# A nanobody on the helix and strand of a UPF0102 protein

The surface in front of us belongs to DBY24_06620, a UPF0102 protein from Bacteroidales. Our nanobody covers one face of a helix, the loop just beyond it, and the edge of a neighbouring strand.

Here is the target: MAKHNLLGVRGEEAAARFLMFRDYSILEQNWRVGHLEVDIIAQKRGLLIFVEVKTLADTNVILPEEHVDEEKREHLIKAAEAYLKIKNLDQQVRFDIISVTGSEPPYEIRHIENAFEVPPTFVGR

And here is the starting nanobody, numbered sequentially along its chain: QVQLQESGGGLVQAGGSLRLSCAASGSIASKDFMGWYRQAPGKQREFVAISVDEFLIYAGSVKGRFTISRDNAKNTVYLQMNSLEPEDTAVYYCNVKKGTGNYWGQGTQVTVSA

This is the structural model for those sequences.
């Protein structure tokens, strides 16, 4: 049975609840257009936040959660540009990572705000 | 409106335990967020633990040592703090989010001596 699918779904649900507790408004979950996808799109104080959720196996694996490979970074940037265009928005954006550790409750969460810089050429700056 | 009253703080030696309580003056449902933050001198307030529905979420620095629990019939949330370390020294705040309401307690001091 699809335990890996359940792990990711539970991790994304935990991340969304964490963000709501932290006073973010959740605008989209699992947003897709074409091949572009974003795990969570949230808003706080006029800032539009595109969130990648990483679900991690237990504590003895140390992963650099600040690391987003170049392909994923480019993917998120393109998704953000598409979202702004589709919604006719010009808000400032931020790209965050939320790492969720645990296959079931209780979960550990790390929230890395501004995980990488917005490129100078970004439309919605 | 919801009023929150924390209790259970105090002075404890490293390795010790404390149990914090936060009683709410109004009805709290399982879908409402109850949680704890803490703030050490000169630092920003940081998330400690959240309870909402079946989700229990902890900061990495406290997972395994702290346990959040709630008793909805008593409109109370608890924080059991075990294996306390000096870096856990802070004012601990209860926080409840109900609908659009965001409610904070006055805070209770926890001091962990070496």
């Amino acid at each position: 049975m699809a335990k890996h699918n359940l792990l990711g779904v539970r991790g994304e649900e935990a991340a969304a609840r964490f963000l709501m507790f932290r006073d973010y408004s959740i605008l989209e979950q699992n947003w897709r257009v074409g091949h572009l996808e974003v795990d969570i799109i949230a808003q706080k104080r006029g800032l539009l936040i595109f969130v990648e959720v990483k679900t991690l196996a237990d504590t003895n694996v140390i992963l650099p959660e600040e690391h987003v490979d170049e392909e994923k970074r480019e993917h998120l940037i393109k998704a953000a540009e598409a979202y702004l265009k589709i919604k006719n928005l010009d808000q400032q954006v931020r790209f965050d990572i939320i790492s969720v550790t645990g296959s079931e409750p209780p979960y550990e969460i790390r929230h890395i705000e501004n995980a990488f810089e917005v490129p100078p050429t970004f439309v919605g700056r | 409106q919801v009023q929150l009253q924390e209790s259970g703080g105090g002075l404890v030696q490293a390795g010790g335990s404390l149990r914090l309580s936060c009683a709410a003056s109004g009805s709290i449902a399982s879908k409402d967020f109850m949680g704890w933050y803490r703030q050490a001198p000169g630092k920003q307030r940081e998330f400690v633990a959240i309870s909402v529905d079946e989700f229990l979420i902890y900061a990495g620095s406290v997972k395994g040592r702290f346990t959040i629990s709630r008793d909805n019939a008593k409109n109370t949330v608890y924080l059991q703090m075990n294996s306390l370390e000096p870096e856990d020294t802070a004012v601990y705040y209860c926080n409840v989010k109900k609908g659009t309401g965001n409610y904070w307690g006055q805070g209770t001091q926890v001091t962990v001596s070496a």

On the target, the helix presents E13, A14, R17, F18, M20, F21 and R22, followed by D23 in the loop. P105 and P106 lead into the strand, Y107 to I109. Each step makes substitutions in the template, our best design so far. Every structure and outcome here comes from computation, and none has been measured.

## Around the end of the helix

We begin in CDR3. K97F, compared with the template, is predicted to reduce affinity. The binder's K97 lies against the target's F21 and forms a salt bridge with D23. Phenylalanine cannot supply that charge, a plausible cause, although the variant has no reliable pose to inspect.

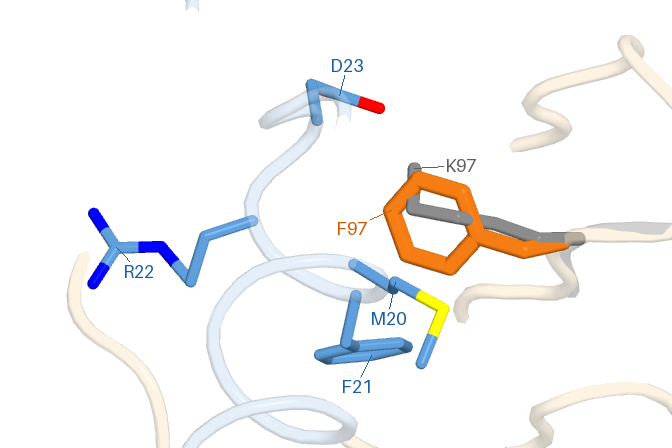
K97F, laid onto the earlier pose near target F21 and D23, with the old side chain gray, the new one orange and target residues blue. In every panel, a dashed line is a polar contact in that particular model; the discussion ignores those that don't recur across predictions.

If Y58R/A59W/K97W is made, binding is likely to be poorer. In the template's CDR2, Y58 touches the target's P106 and shares backbone hydrogen bonds with Y107 and I109, while A59 only grazes I109. The lysine goes too, and without a dependable pose we cannot divide the blame.

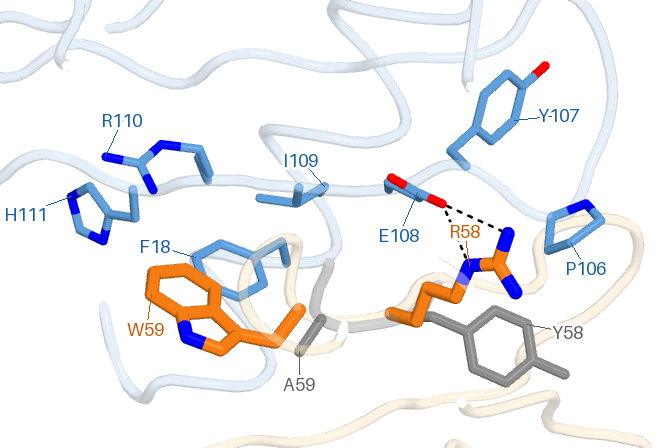
Y58R and A59W beside target P106 to H111.

Carrying G35F, the modelled complex appears less stable. The binder's G35, in CDR1, just brushes the target's F21. No trustworthy pose emerges, but glycine may be leaving room that the target's ring needs.

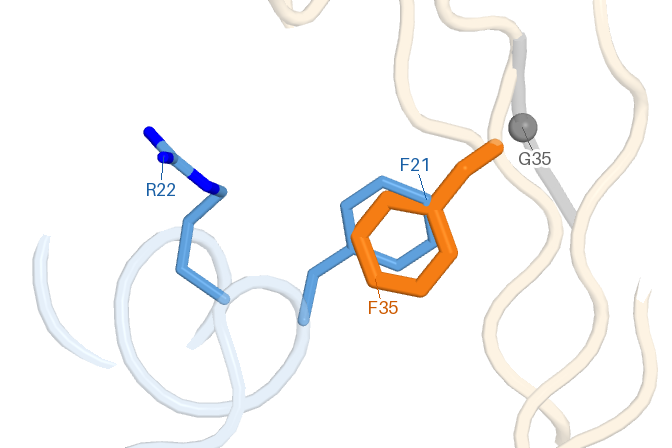
G35F, laid onto the earlier pose near target F21 and R22.

Adding K97H is expected to make binding weaker. The placement is again uncertain. Histidine is shorter than lysine and mostly neutral, so it is probably a poor partner for the target's D23.

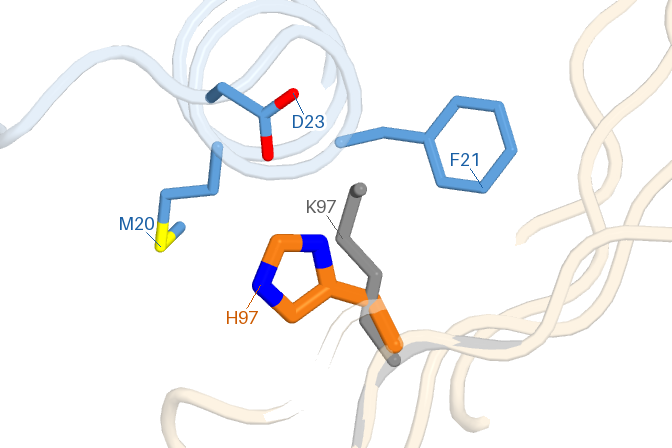
K97H, laid onto the earlier pose near target M20, F21 and D23.

G35M is predicted to lower affinity, also without a settled pose. Methionine is more flexible than phenylalanine, yet it may crowd the target's F21 just the same. We still have our starting template.

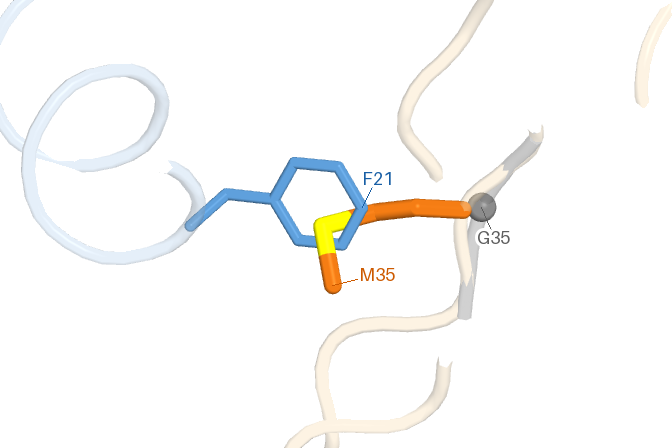
G35M, laid onto the earlier pose near target F21.

## The strand edge

If Y58I is made, binding is likely to be far better. Isoleucine keeps the backbone bonds to the target's Y107 and I109 and the contact with P106, and also touches E108. The binder's G60 gains a backbone bond to I109, K63 a salt bridge with E108, and L56 a contact with P105, while I50 leaves F18. A compact, beta-branched residue favors strand geometry, which may help the backbones pair. This becomes the template.

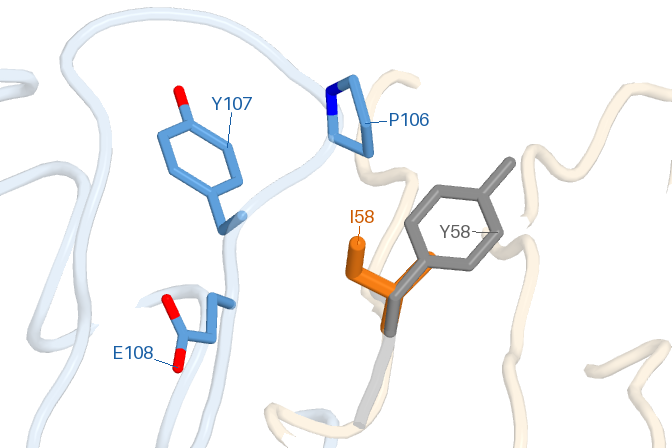
Y58I beside target P106, Y107 and E108.

## CDR1 against the helix

Carrying F33L, the predicted complex appears much less stable. The binder's F33 spans the target's R17 and F21, whereas leucine here reaches only F21. The binder's I50 returns to F18, but G60 loses its strand bond. Uncovering R17 may be part of the cost.

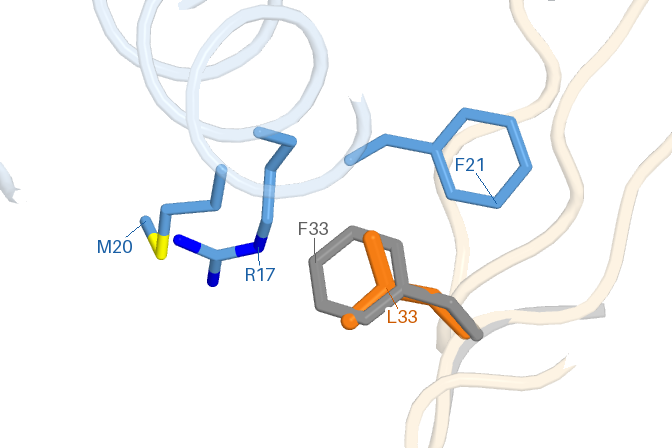
F33L facing target R17, M20 and F21.

Adding G35M to this newer template is expected to make binding much weaker. Once more there is no credible pose, consistent with too little room beside the target's F21.

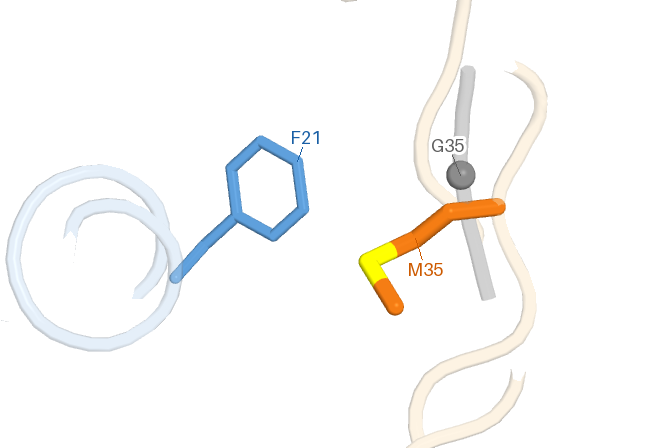
G35M next to target F21.

F33S is predicted to reduce affinity sharply. Serine still touches the target's F21 but gives up R17, and a new salt bridge from the binder's D53 to R17 does not compensate. That arginine's long side chain seems to benefit from nonpolar cover as well.

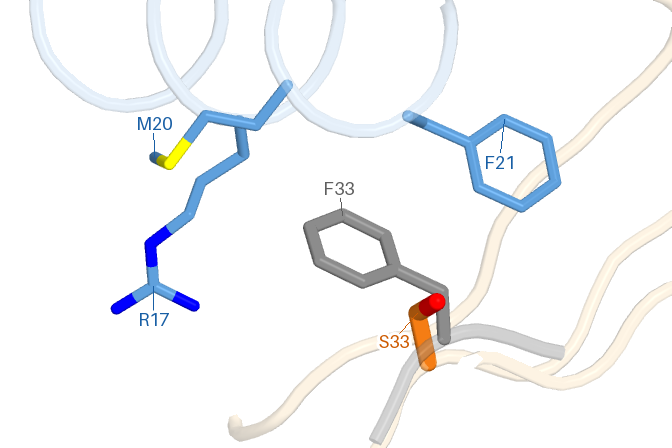
F33S facing target R17, M20 and F21.

## CDR2 between helix and strand

If F55W is made, binding is likely to be comparable. The binder's F55 rests on the target's E13, A14, R17 and Y107, and tryptophan keeps these and extends to R10. The extra surface brings no evident benefit, so we keep phenylalanine.

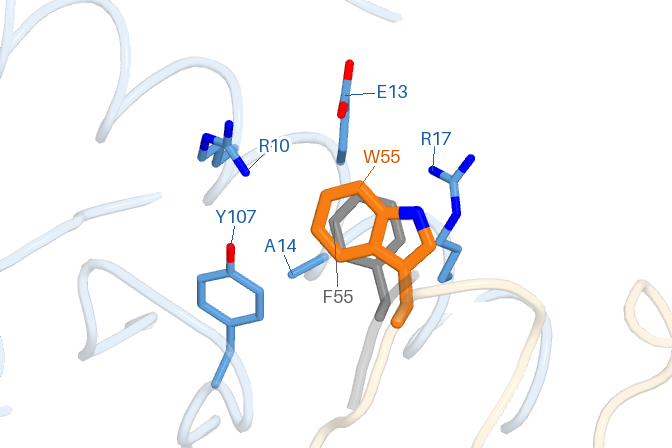
F55W among target R10, E13, A14, R17 and Y107.

Carrying I57L, the modelled complex appears more stable. The binder's I57 bridges the target's A14 and I109, and leucine adds Y107. Branching farther from the backbone, it may fill this hydrophobic gap better. The binder's F47 gains I109 and D53 pairs with R17, although F55 leaves Y107 and G60 loses its strand bond. We carry I57L forward with Y58I.

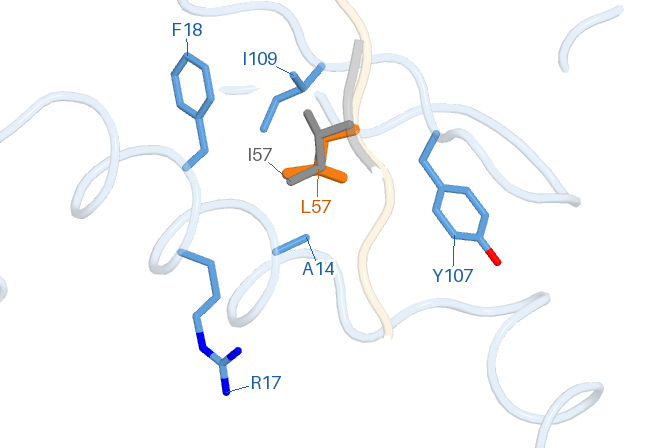
I57L among target A14, F18, Y107 and I109.

Adding D53E/F55W/K97H is expected to make binding much weaker. Glutamate retains the salt bridge to the target's R17, and tryptophan reaches R10 and Y107 but leaves V9. Histidine stays against F21 and hydrogen-bonds to its backbone, but loses the salt bridge to D23, which takes a hydrogen bond from the binder's N102 instead. The earlier single substitutions make K97H our main suspect, though D53E is untested alone.

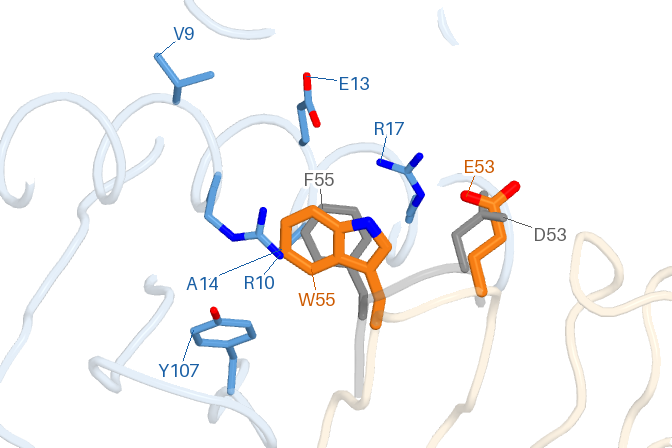
F55W and D53E near target R10, E13, A14, R17 and Y107.

L57I/I58Y/N102S, compared with the template, is predicted to reduce affinity. This restores the original CDR2, while position 102 in CDR3 has no lasting target contact with either residue. Position 57 loses the target's Y107, and the binder's F47, D53 and L56 let go of I109, R17 and P105. Some starting contacts return, but undoing both earlier gains probably outweighs them.

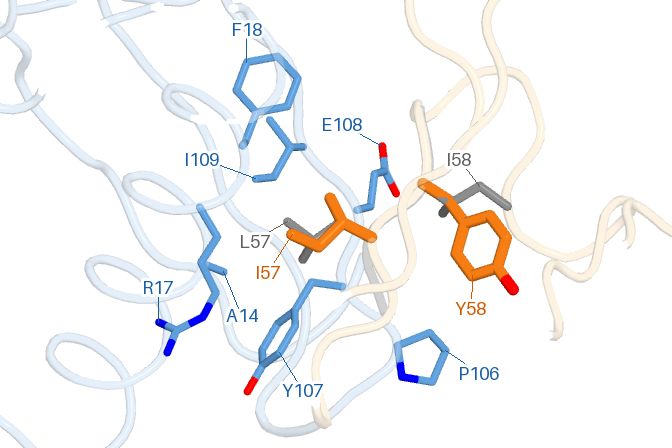
L57I and I58Y near target A14, F18 and P106 to I109.

If L57V is made, binding is likely to be far poorer. Valine touches only the target's I109, giving up A14 and Y107, and the binder's F47 loses I109. The binder's F55 regains Y107 and Y37 bonds to the backbone of F21, but valine seems too short to span helix and strand.

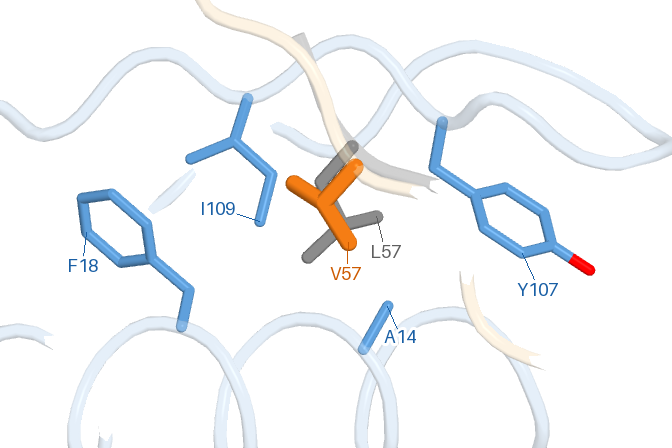
L57V among target A14, F18, Y107 and I109.

## Charges at the rim

Carrying E54D, the predicted complex appears as stable as the template. The binder's E54, in CDR2, has no persistent partner. Aspartate forms a salt bridge with the target's R10, which F55 now touches too. Water may compete for such a peripheral pair, and we leave E54 in place.

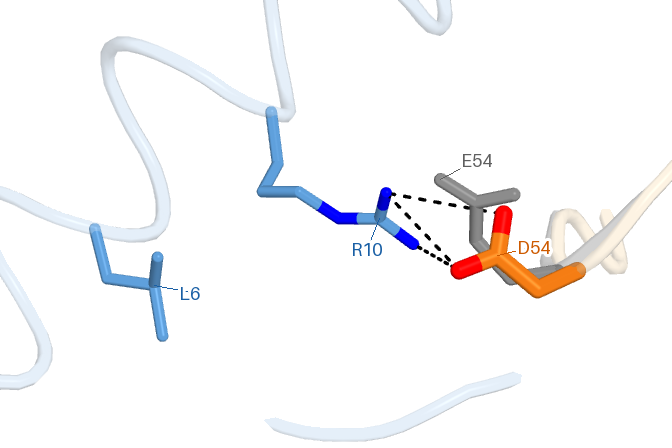
E54D near target L6 and R10.

Adding K97Q is expected to make binding much weaker. Glutamine still lies against the target's F21 but has no salt bridge with D23, and the binder's F33 and Y37 lose M20 and R22. Being long and polar is apparently insufficient without the charge.

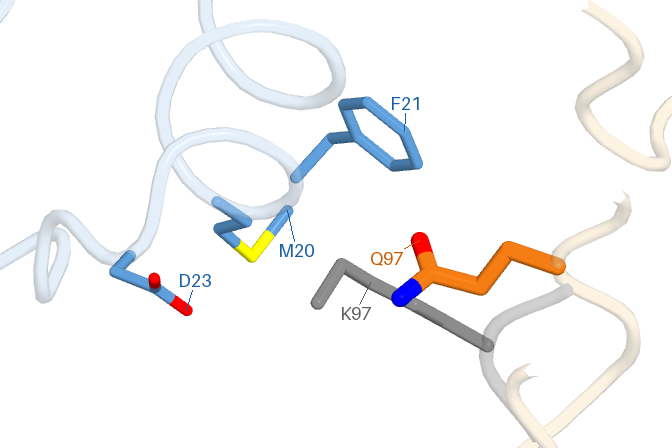
K97Q beside target M20, F21 and D23.

K97L is predicted to lower affinity substantially. Leucine only skims the target's M20, F21 and D23, and the binder's F47 loses F21 and I109. Like the other replacements here, it lacks lysine's combination of reach and positive charge.

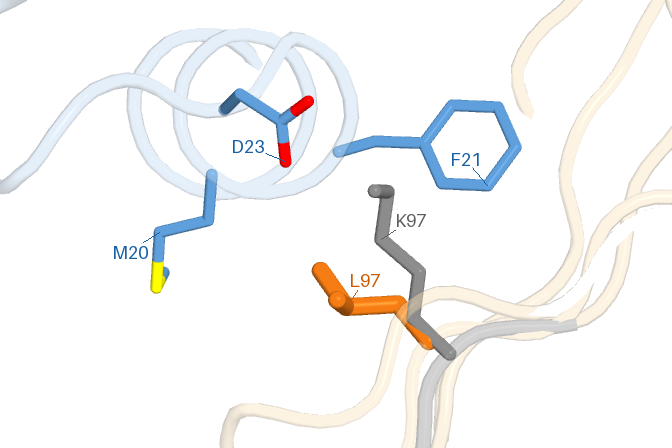
K97L beside target M20, F21 and D23.

## Along the helix face

If G35M/E54W/F55Y is made, binding is likely to be far poorer. In the template, G35 grazes the target's F21, E54 is unpartnered, and F55 covers V9, E13, A14 and R17. The variant cannot be placed with confidence. G35M could account for that, given its behavior alone, so we learn little about the aromatics.

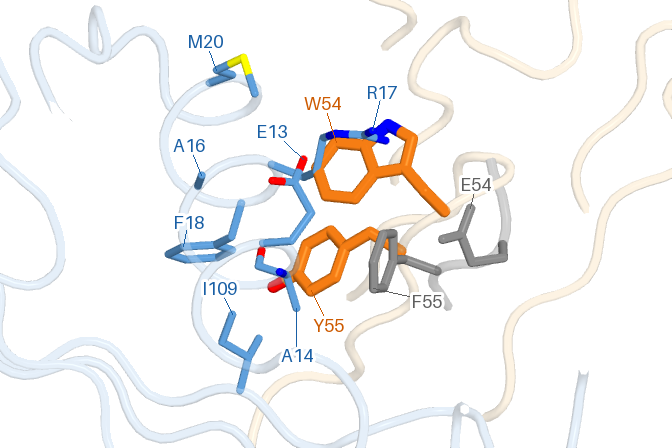
E54W and F55Y, laid onto the earlier pose near target E13, A14 and R17.

Carrying F33L/F55L/I58V, the modelled complex appears more stable. The binder's L33 keeps the target's R17, M20 and F21, and L55 keeps E13, A14 and R17 while releasing V9. V58 preserves the P106 contact and the strand pairing, and Y37 gains a hydrogen bond to the backbone of F21.

Notice that F33L alone, on an earlier template, loses R17 and fares badly, whereas here leucine reaches it. The smaller side chains may settle together, but the contacts do not fully explain the gain, and no single substitution can take the credit. This becomes the template.

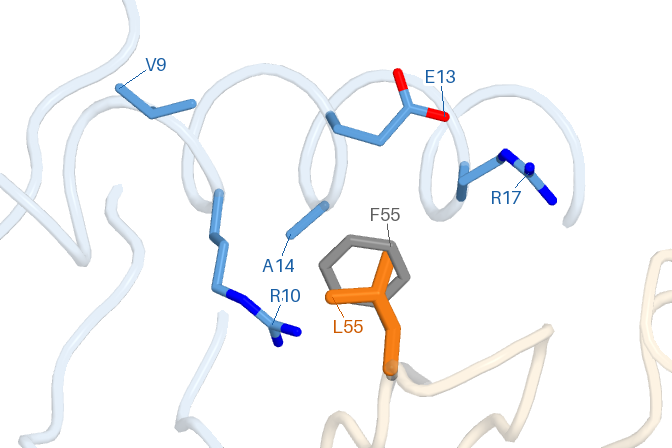
F55L near target V9, R10, E13, A14 and R17.

## What the target wants

That last template is our best design, differing from the start by F33L/F55L/I57L/Y58V. Its interface is confidently modelled, and it is predicted to bind far better than the starting nanobody.

Here is its sequence: QVQLQESGGGLVQAGGSLRLSCAASGSIASKDLMGWYRQAPGKQREFVAISVDELLLVAGSVKGRFTISRDNAKNTVYLQMNSLEPEDTAVYYCNVKKGTGNYWGQGTQVTVSA

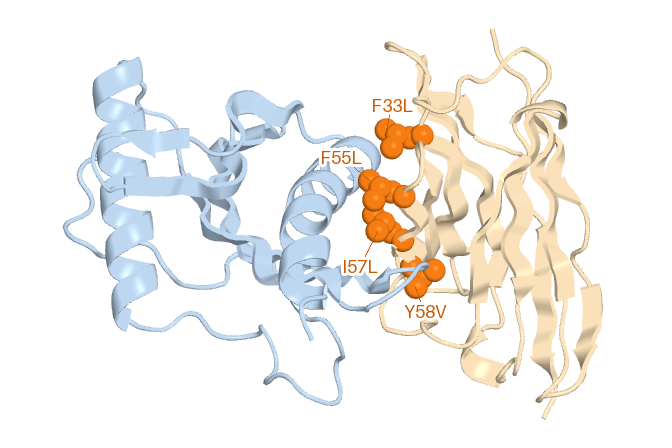
The final complex, with the target pale blue, the binder pale orange and side chains that differ from the start as orange spheres.

Around the target's F21, the predictions favor a cradle of the binder's L33, Y37, F47, I50, N95 and K97, with glycine leaving space at 35. They favor lysine at 97, which lies along the ring and pairs with the target's D23.

At the target's strand, they favor backbone pairing through binder positions 56 and 58, with a compact, beta-branched residue at 58. At 57 they prefer leucine, linking the target's A14 to Y107 and I109. Along the helix, they favor a hydrophobic residue at 33 that reaches R17, with phenylalanine or leucine serving according to context. Position 55 accepts hydrophobic residues of several sizes, and the binder's D53 offers R17 a complementary charge.

They argue against bulk at 35, losing the charge at 97, serine at 33 and valine at 57. Extra contacts with the target's R10 bring no predicted gain, so the surface to attend to runs from D23 and F21 across to the strand.